# Designing a minibinder for the methionine-rich face of PCu(A)C

Methionine side chains are greasy but flexible, so a surface rich in them offers a binder plenty to bury and little fixed shape to match. That was the problem posed by this site on the copper chaperone PCu(A)C from Undibacterium, where methionines lay among histidines and charged residues on a set of strands, with loops and a helix alongside. All structures and outcomes described here were predicted by computation, and none was checked in the laboratory.

Target sequence: MMMSFGVAGVLGIVMMSQAMAQINVKNAWVRATVGPQKTTGAFLQIETKTEVSLVKVESKAAGMIEIHEMQMDGGVMKMREVDKVICPAGKVTELSPGGFHIMLMNLKKQAKEGDQIALILSFEDRQGKRQVVSVNATVKSMAASSTAMTMH

Starting binder sequence: MEELMKELLKGSDEAADVMWDAWIVLISNGIDPKNIKPEQEEFVKKVFELVAEKLMNPSKAEKIHKKLEEILKKGPHDDKNDIIAELKAV

Here is the predicted structure of the unmutated complex.
């Protein structure tokens, strides 16, 4: 007695469970603002099983959002806009105050410590296929950004 | 100097935070990081020179960070030389 369709069904299930990009965004936070300040930064860590690029960030909290890189140029620390952040497979890609970061500009309201700010991150793979990841970033005080590394 | 600043950023999360706050002070005072006008270049350079000088001195590193936070809390300054004077006083 042969049950050949059972074998084909098992193989079909295994094949359908493959080929998913797994992007994990962790430790998302926003630097708190004071009174008249309308610009701040968002920072986070990205882990991915396949190479992707972060190409866009959206949030209702800000009127304009850009991806920047902090670089030294001619004795001056400069911020410059970049089109993407390449996230290599199997490595942690960190967005931090001293490196790549997300600029949140024309903030609609003060970012107060403890607030949650929703971020929508768009990634592209090497074929240009888009994937979206949504996270909530916790607003942290300016001093607490340094101590967050020591707490966990 | 450029290599030294890169070493500071690699060795200290506080240095990166301070440089971030220095940029937020500049932005809050009308400097566009993507379009620094010729008449703004000396001011921008002087701010970073003073901040870097204080970061290299352990007794002043936390003080310059707190000074930048105080400057941010006051909001935009009419006379940018007041910012320079406050940073020098650290």
């Amino acid at each position: 007695m042969m049950m050949s369709f059972g074998v084909a069904g098992v193989l079909g299930i295994v094949m359908m469970s493959q080929a998913m990009a797994q992007i994990n965004v962790k430790n998302a936070w926003v630097r708190a603002t004071v009174g008249p300040q309308k610009t701040t930064g968002a920072f986070l860590q990205i882990e991915t099983k396949t190479e992707v690029s972060l190409v866009k960030v959206e949030s209702k909290a800000a009127g304009m959002i850009e991806i920047h890189e902090m670089q030294m140029d001619g004795g001056v620390m400069k911020m410059r806009e970049v089109d993407k952040v390449i996230c290599p497979a199997g490595k942690v890609t960190e967005l931090s105050p001293g490196g790549f970061h997300i600029m949140l500009m024309n903030l609609k309201k003060q970012a107060k410590e403890g607030d949650q700010i929703a971020l929508i991150l768009s990634f592209e793979d090497r074929q240009g296929k888009r994937q979206v990841v949504s996270v909530n970033a916790t607003v942290k005080s300016m001093a607490a950004s340094s101590t967050a590394m020591t707490m966990h | 100097m450029e290599e030294l600043m890169k070493e500071l950023l690699k060795g200290s999360d506080e240095a990166a935070d301070v440089m971030w706050d220095a940029w937020i002070v500049l932005i809050s005072n009308g400097i566009d990081p993507k379009n620094i006008k010729p008449e703004q270049e000396e001011f921008v350079k002087k701010v970073f020179e003073l901040v870097a000088e204080k970061l290299m001195n352990p007794s002043k590193a936390e003080k310059i960070h707190k000074k930048l936070e105080e400057i941010l809390k006051k909001g935009p300054h009419d006379d940018k030389n007041d910012i320079i004077a406050e940073l020098k006083a650290v």

In the 90-residue starting binder, helix 1 lay against target Met72 and Met77. Helix 2 placed Trp20 among target Phe43, Met79, Pro97, His101 and Met103, set Trp23 along the strand bearing target Met77, and paired Asp17 and Asp21 with target Arg31. Binder Lys34 formed salt bridges with target Glu66 and Glu81, while helix 4 reached target Val34 and Met142.

Each trial altered the baseline, meaning the top-ranked design at that point. Substitutions always refer to the binder.

## Trial 1: Glu14→Gln/Ala16→Glu/Lys73→Ser

This combination ranked worse than the starting design. In helix 2, position 14 made no lasting contact as either residue, while Glu16 rested against target Gly98, which alanine had only grazed along with Pro97. Ser73 in helix 4 kept the contact with target Val34. Placing a carboxylate beside an uncharged loop may have been costly, but the three substitutions could not be separated.

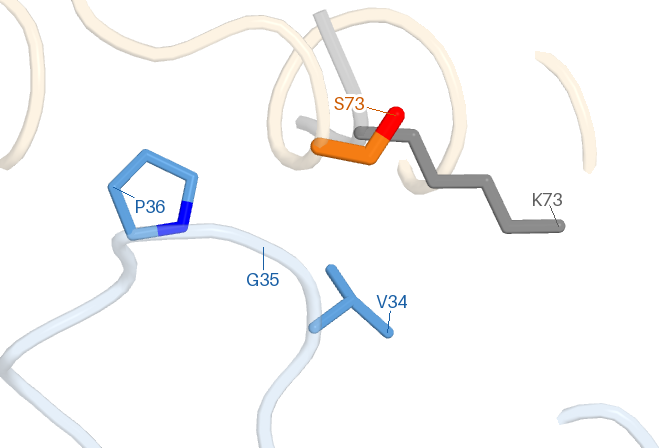
Lys73→Ser near target Val34, Gly35 and Pro36, with the old side chain in gray, the new one in orange and target residues in blue. Each close-up shows one of several predicted models, with close polar atoms joined by dashes; the text counts only contacts that most of the models share.

## Trial 2: Asp17→Ser/Trp20→Phe

The pair was predicted to stabilize the complex and became the baseline. Ser17 gave up the aspartate's salt bridge to target Arg31 and hydrogen bond to Ser146, and merely brushed Pro97. Phe20 kept most of the tryptophan's partners, including target Phe43, Met79, His101 and Met103, but exchanged Thr40 for Met70. Binder Leu9 also reached Met70. The smaller ring may have fitted this largely nonpolar pocket more comfortably, although this trial alone could not assign the credit.

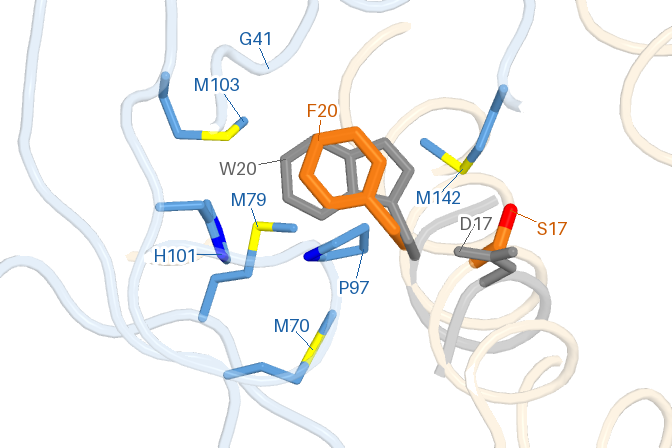
Trp20→Phe and Asp17→Ser with target Gly41, Met70, Met79, Pro97, His101, Met103 and Met142.

## Trial 3: Glu7→Leu/Lys73→Val

The ranking hardly moved, and the baseline was kept. Position 7 in helix 1 stayed clear of the target, and Val73 met target Val34 just as lysine had. That contact evidently did not require a long or charged side chain.

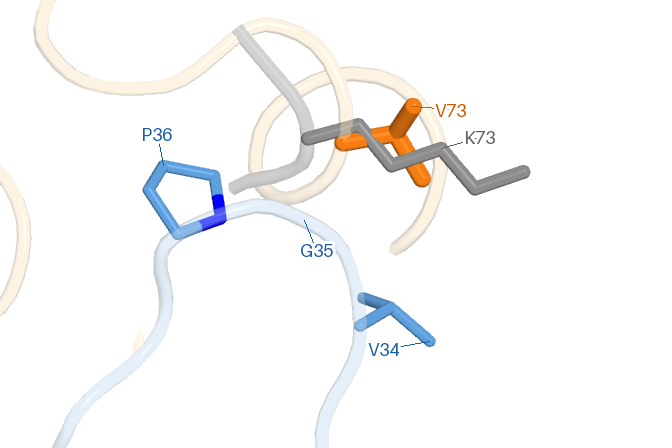
Lys73→Val beside target Val34, Gly35 and Pro36.

## Trial 4: Ala16→Phe/Phe20→Ile

This variant ranked far worse. Phe16 leaned more fully on target Pro97 and Gly98, but Ile20 retained only Met70, Pro97 and His101, losing Arg31, Gly41, Phe43, Met79 and Met103. Binder Met19 replaced Leu9 against target Met70, and binder Trp23 lost its hydrogen bond to the backbone of target Met77. A short, branched side chain probably could not fill the space occupied by a flat ring, though the bulk at position 16 may also have contributed.

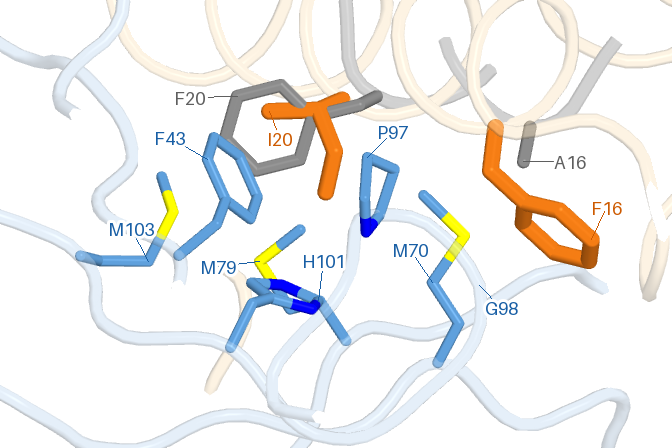
Phe20→Ile and Ala16→Phe with target Phe43, Met70, Met79, Pro97, Gly98, His101 and Met103.

## Trial 5: Glu7→Gly/Glu14→Lys

These substitutions left predicted stability essentially unchanged and were not retained. Gly7 stayed away from the target, and position 14 traded a glancing contact with target Ser145 for one with Ser146. Tolerance of a charge reversal suggested that Glu14 had no important electrostatic role.

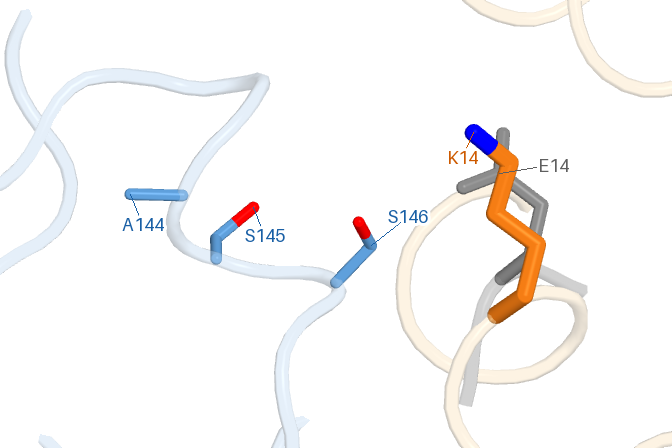
Glu14→Lys near target Ala144, Ser145 and Ser146.

## Trial 6: Glu2→Arg/Phe20→Leu/Ile24→Val

The design ranked worse than the baseline. Leu20 reached target Phe43, Met70, Pro97 and His101 but missed Met79 and Met103, again suggesting that an aliphatic residue underfilled the pocket. Val24 preserved the helix 2 contacts with target Gln37 and Thr39.

Helix 1 offered another possible cause. Glu2 had touched target Met72 and hydrogen-bonded to the Gly75 backbone, whereas Arg2 did neither, and binder Lys6 also left Met72. The backbone hydrogen bond made by binder Trp23 disappeared as well.

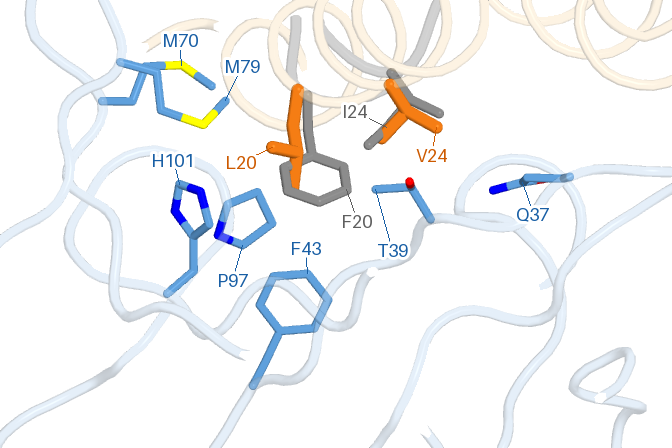
Phe20→Leu and Ile24→Val with target Gln37, Thr39, Phe43, Met70, Met79, Pro97 and His101.

## Trial 7: Met5→Ile/Val18→Ile/Glu69→Lys

This set ranked about level with the baseline, which stayed in place. The shorter Ile5 kept target Met72 but no longer reached Met77. Ile18 in helix 2 came within grazing distance of target Arg31, and position 69 in helix 4 skimmed target Val34 with either charge. Small gains and losses elsewhere, including a new backbone hydrogen bond between binder Pro33 and target Met79, brought no net benefit.

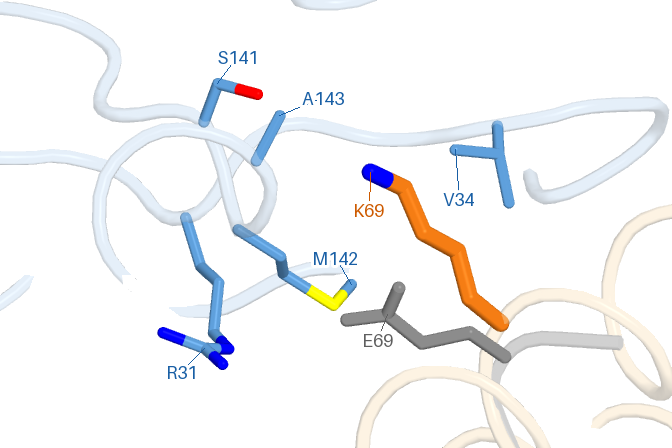
Glu69→Lys with target Arg31, Val34, Ser141, Met142 and Ala143.

## Trial 8: Ser17→Asp/Met56→Lys

No appreciable change was predicted, so Ser17 and Met56 remained. Asp17 recovered its salt bridge to target Arg31 and hydrogen bond to Ser146, while binder Leu9 lost target Met70. Position 56 in helix 3 lay outside the interface. The restored polar contacts may only have repaid the cost of stripping water from the carboxylate. Because reversing the position 17 substitution mattered so little, Phe20 was the likely source of the gain in trial 2.

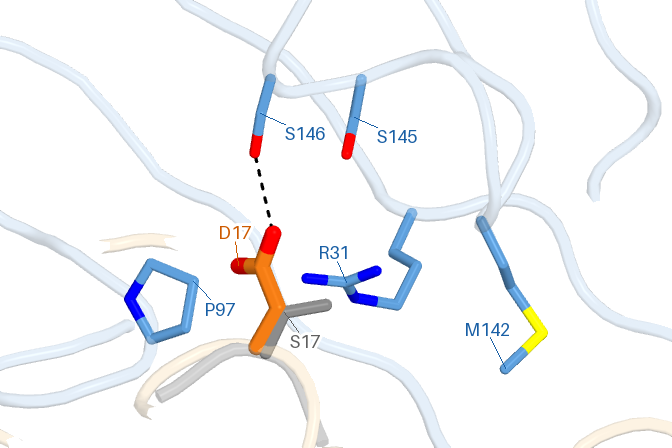
Ser17→Asp with target Arg31, Pro97, Met142, Ser145 and Ser146.

## Trial 9: Lys6→Leu/Ser17→Gln/Leu55→Phe

Together these were predicted to destabilize the complex. Leu6 still lay against target Met72, Gln17 gained a hydrogen bond to target Arg31, and position 55 in helix 3 remained out of contact. Nearby, binder Phe20 lost Arg31, and binder Met19 and Trp23 lost their contact and hydrogen bond, respectively, with target Met77. Helix 2 may have shifted, but the contacts did not reveal which substitution was responsible.

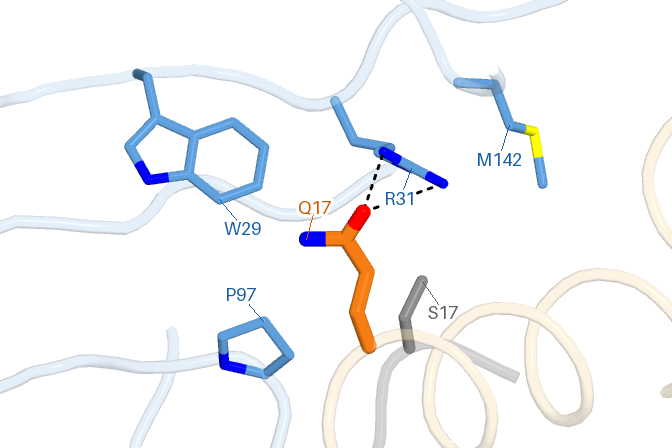
Ser17→Gln near target Trp29, Arg31, Pro97 and Met142.

## Trial 10: Glu14→Asp/Met19→Val/Phe20→Ile

A large destabilization was predicted for this variant. Asp14 lost a marginal contact with target Ser145, and Val19 added target Met70 while keeping Met77. Ile20 once more reached only target Met70, Pro97 and His101. Binder Glu2 and Leu9 also lost target Gly75 and Met70, respectively. Isoleucine at position 20 had now accompanied a steep decline with different companion substitutions, which strengthened the inference that the pocket needed an aromatic ring.

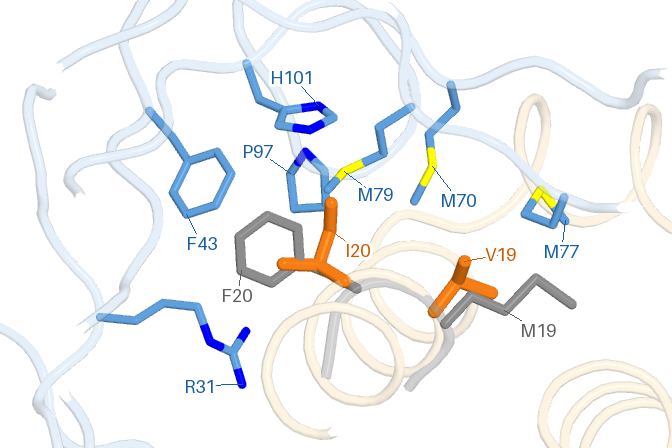
Phe20→Ile and Met19→Val with target Arg31, Phe43, Met70, Met77, Met79, Pro97 and His101.

## Trial 11: Gly11→Thr/Asp13→Pro/Trp23→Met

This design ranked better and became the new baseline. Met23 still lay along target Met77, Lys78 and Met79, though without the tryptophan's contact with Met70 or its backbone hydrogen bond. Binder Met19 lost target Met77, but the loop after helix 2 engaged more closely: Pro33 formed a backbone hydrogen bond with target Met79, Lys34 met target His68, and Ile36 met target Val76.

A slimmer, flexible residue at position 23 may have let that loop approach. Thr11 and Pro13 made no lasting target contact but could have stiffened the junction of helices 1 and 2, so the gain belonged to the set as a whole.

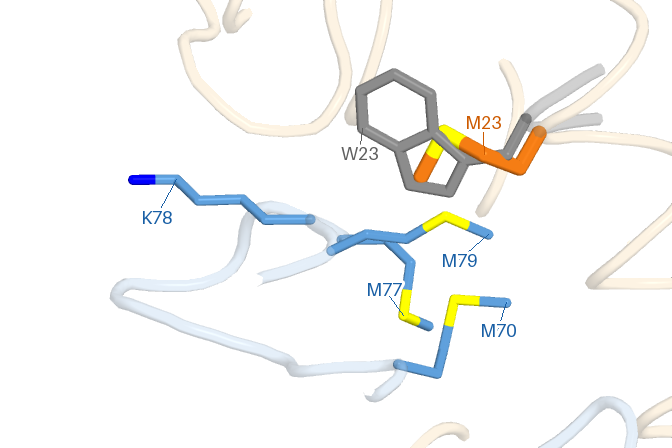
Trp23→Met against target Met70, Met77, Lys78 and Met79.

## Trial 12: Ser17→Gly/Lys34→Arg/Leu55→Val

The result ranked about the same and was set aside. Gly17 brushed target Pro97 and Met142 as serine had, and Val55 stayed outside the interface. Arg34 kept the salt bridge to target Glu66 and the contact with His68, but lost the bridge to Glu81. A long cation with one acidic partner appeared sufficient here.

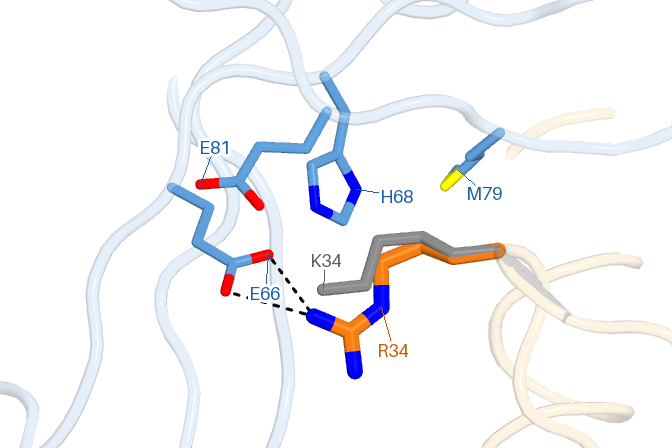
Lys34→Arg with target Glu66, His68, Met79 and Glu81.

## Trial 13: Ala16→Phe/Pro33→Trp/Lys34→Ile

These three substitutions ranked far worse. Ile34 lost both salt bridges and the contact with target His68. Trp33 still touched target Met79, but the backbone hydrogen bond was gone, and Phe16 extended from target Pro97 to Gly98. Binder Lys6, Leu9 and Phe20 each lost a target methionine, although binder Met19 and Met23 each gained one. Removing the loop's charge pairing and its proline constraint was a plausible cause, but Phe16 had appeared in an earlier large decline and was also suspect.

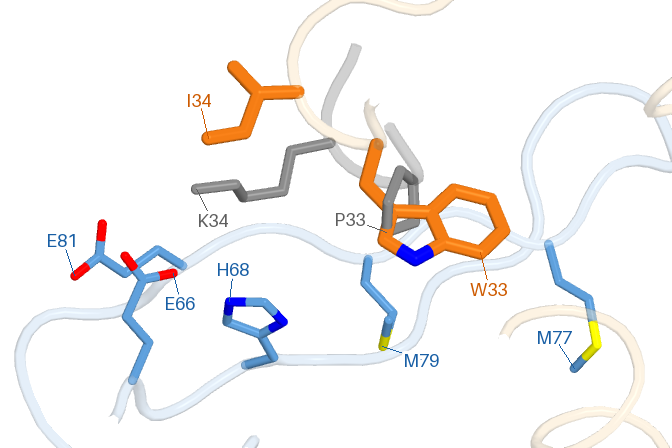
Lys34→Ile and Pro33→Trp with target Glu66, His68, Met77, Met79 and Glu81.

## Trial 14: Ile27→Gln/Leu72→Val/Gly75→Gln

The complex was predicted to be less stable with these changes. Gln27 in helix 2 kept target Thr39, Val72 in helix 4 kept target Val34 and added Gln37, and loop position 75 still only skimmed target Pro36. The contacts did not explain the decline. Poorer hydrophobic packing or the loss of a glycine suited to a turn might have been involved.

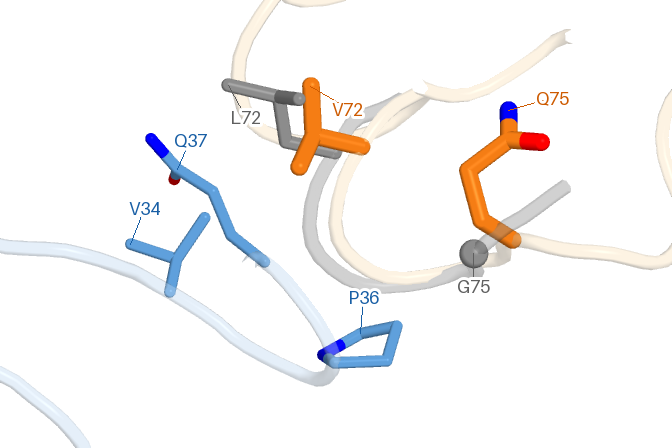
Leu72→Val and Gly75→Gln near target Val34, Pro36 and Gln37.

## Trial 15: Met5→Phe/Met23→Tyr/Glu86→Ser

This variant fell far below the baseline in the ranking. Phe5 kept target Met72 and Met77, and position 86 in helix 5 remained out of contact. Tyr23 held the same neighbours as methionine and restored a hydrogen bond to the target Met77 backbone. However, binder Ile36 lost target Val76, and binder His65 lost target Met142. Rigid rings at positions 5 and 23 may have crowded the surface around Met77, though neither was tried alone.

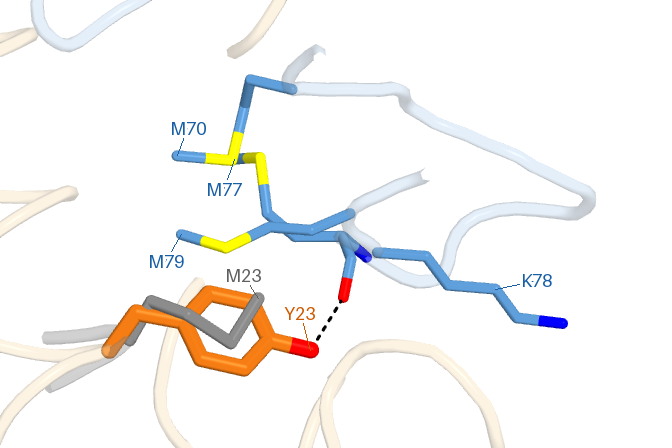
Met23→Tyr against target Met70, Met77, Lys78 and Met79.

## Trial 16: Glu14→Asp/Phe48→Gln

Predicted stability was about equal to that of the baseline, which was retained. Asp14 only grazed target Ser146, Met149 and Thr150, whereas glutamate had rested on Met149, a contact now made by binder Pro13. Gln48 in helix 3 stayed against target Met77 and added a hydrogen bond to its backbone, and binder Met19 regained Met77. These gains may have been offset as binder Lys34 lost target Glu81 and binder Ile36 and Glu41 left target Val76.

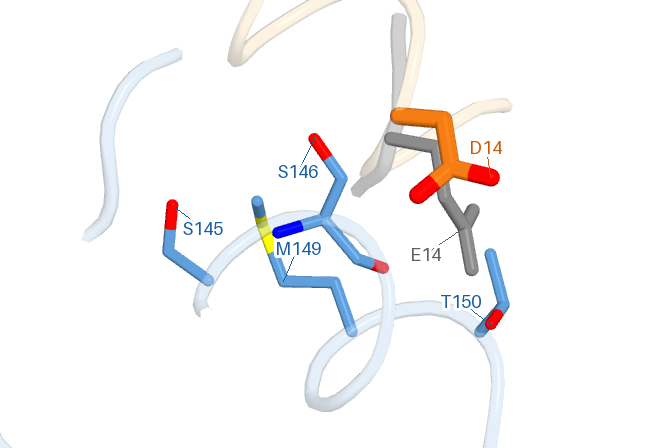
Glu14→Asp near target Ser145, Ser146, Met149 and Thr150.

## The resulting design

The best design came from trial 11 and carried Gly11→Thr/Asp13→Pro/Asp17→Ser/Trp20→Phe/Trp23→Met. It ranked far better than the start, and its interface was predicted with confidence.

Final binder sequence: MEELMKELLKTSPEAASVMFDAMIVLISNGIDPKNIKPEQEEFVKKVFELVAEKLMNPSKAEKIHKKLEEILKKGPHDDKNDIIAELKAV

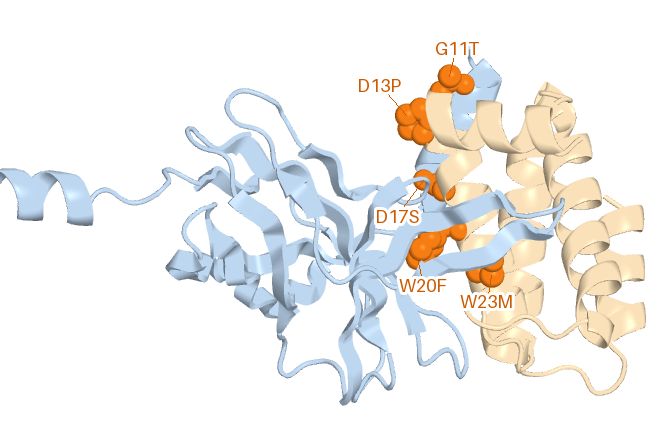
The whole final complex, with the target in pale blue, the binder in pale orange and side chains that differ from the start as orange spheres.

## What the predictions favored at this site

The predictions favored a medium-sized aromatic ring at binder position 20, in the pocket formed by target Phe43, Met70, Met79, Pro97, His101 and Met103. Phenylalanine appeared preferable to tryptophan, and every design with leucine or isoleucine there ranked worse. Along target Met77 to Met79, the favored design used a flexible methionine at position 23, with binder Met5, Leu9 and Phe48 also covering Met77. The variant with aromatic rings at both 5 and 23 ranked far worse.

Around this nonpolar centre, the models favored a long cation at binder position 34 facing target Glu66 and Glu81, with Pro33 beside it bonding through its backbone to target Met79. Binder Glu2 at the target Gly75 backbone and Asp21 at target Arg31 persisted as polar contacts, though their individual worth was not established. Position 16 was best left small, since glutamate and phenylalanine appeared there only in designs that ranked worse.

Binder positions 7, 14, 17, 69 and 73 each accepted some substitutions with little predicted effect. Extra hydrogen bonds or salt bridges at positions 17, 23 and 48 never came with a better ranking, so the predictions argued against pursuing them at the expense of a close fit among the target's methionines.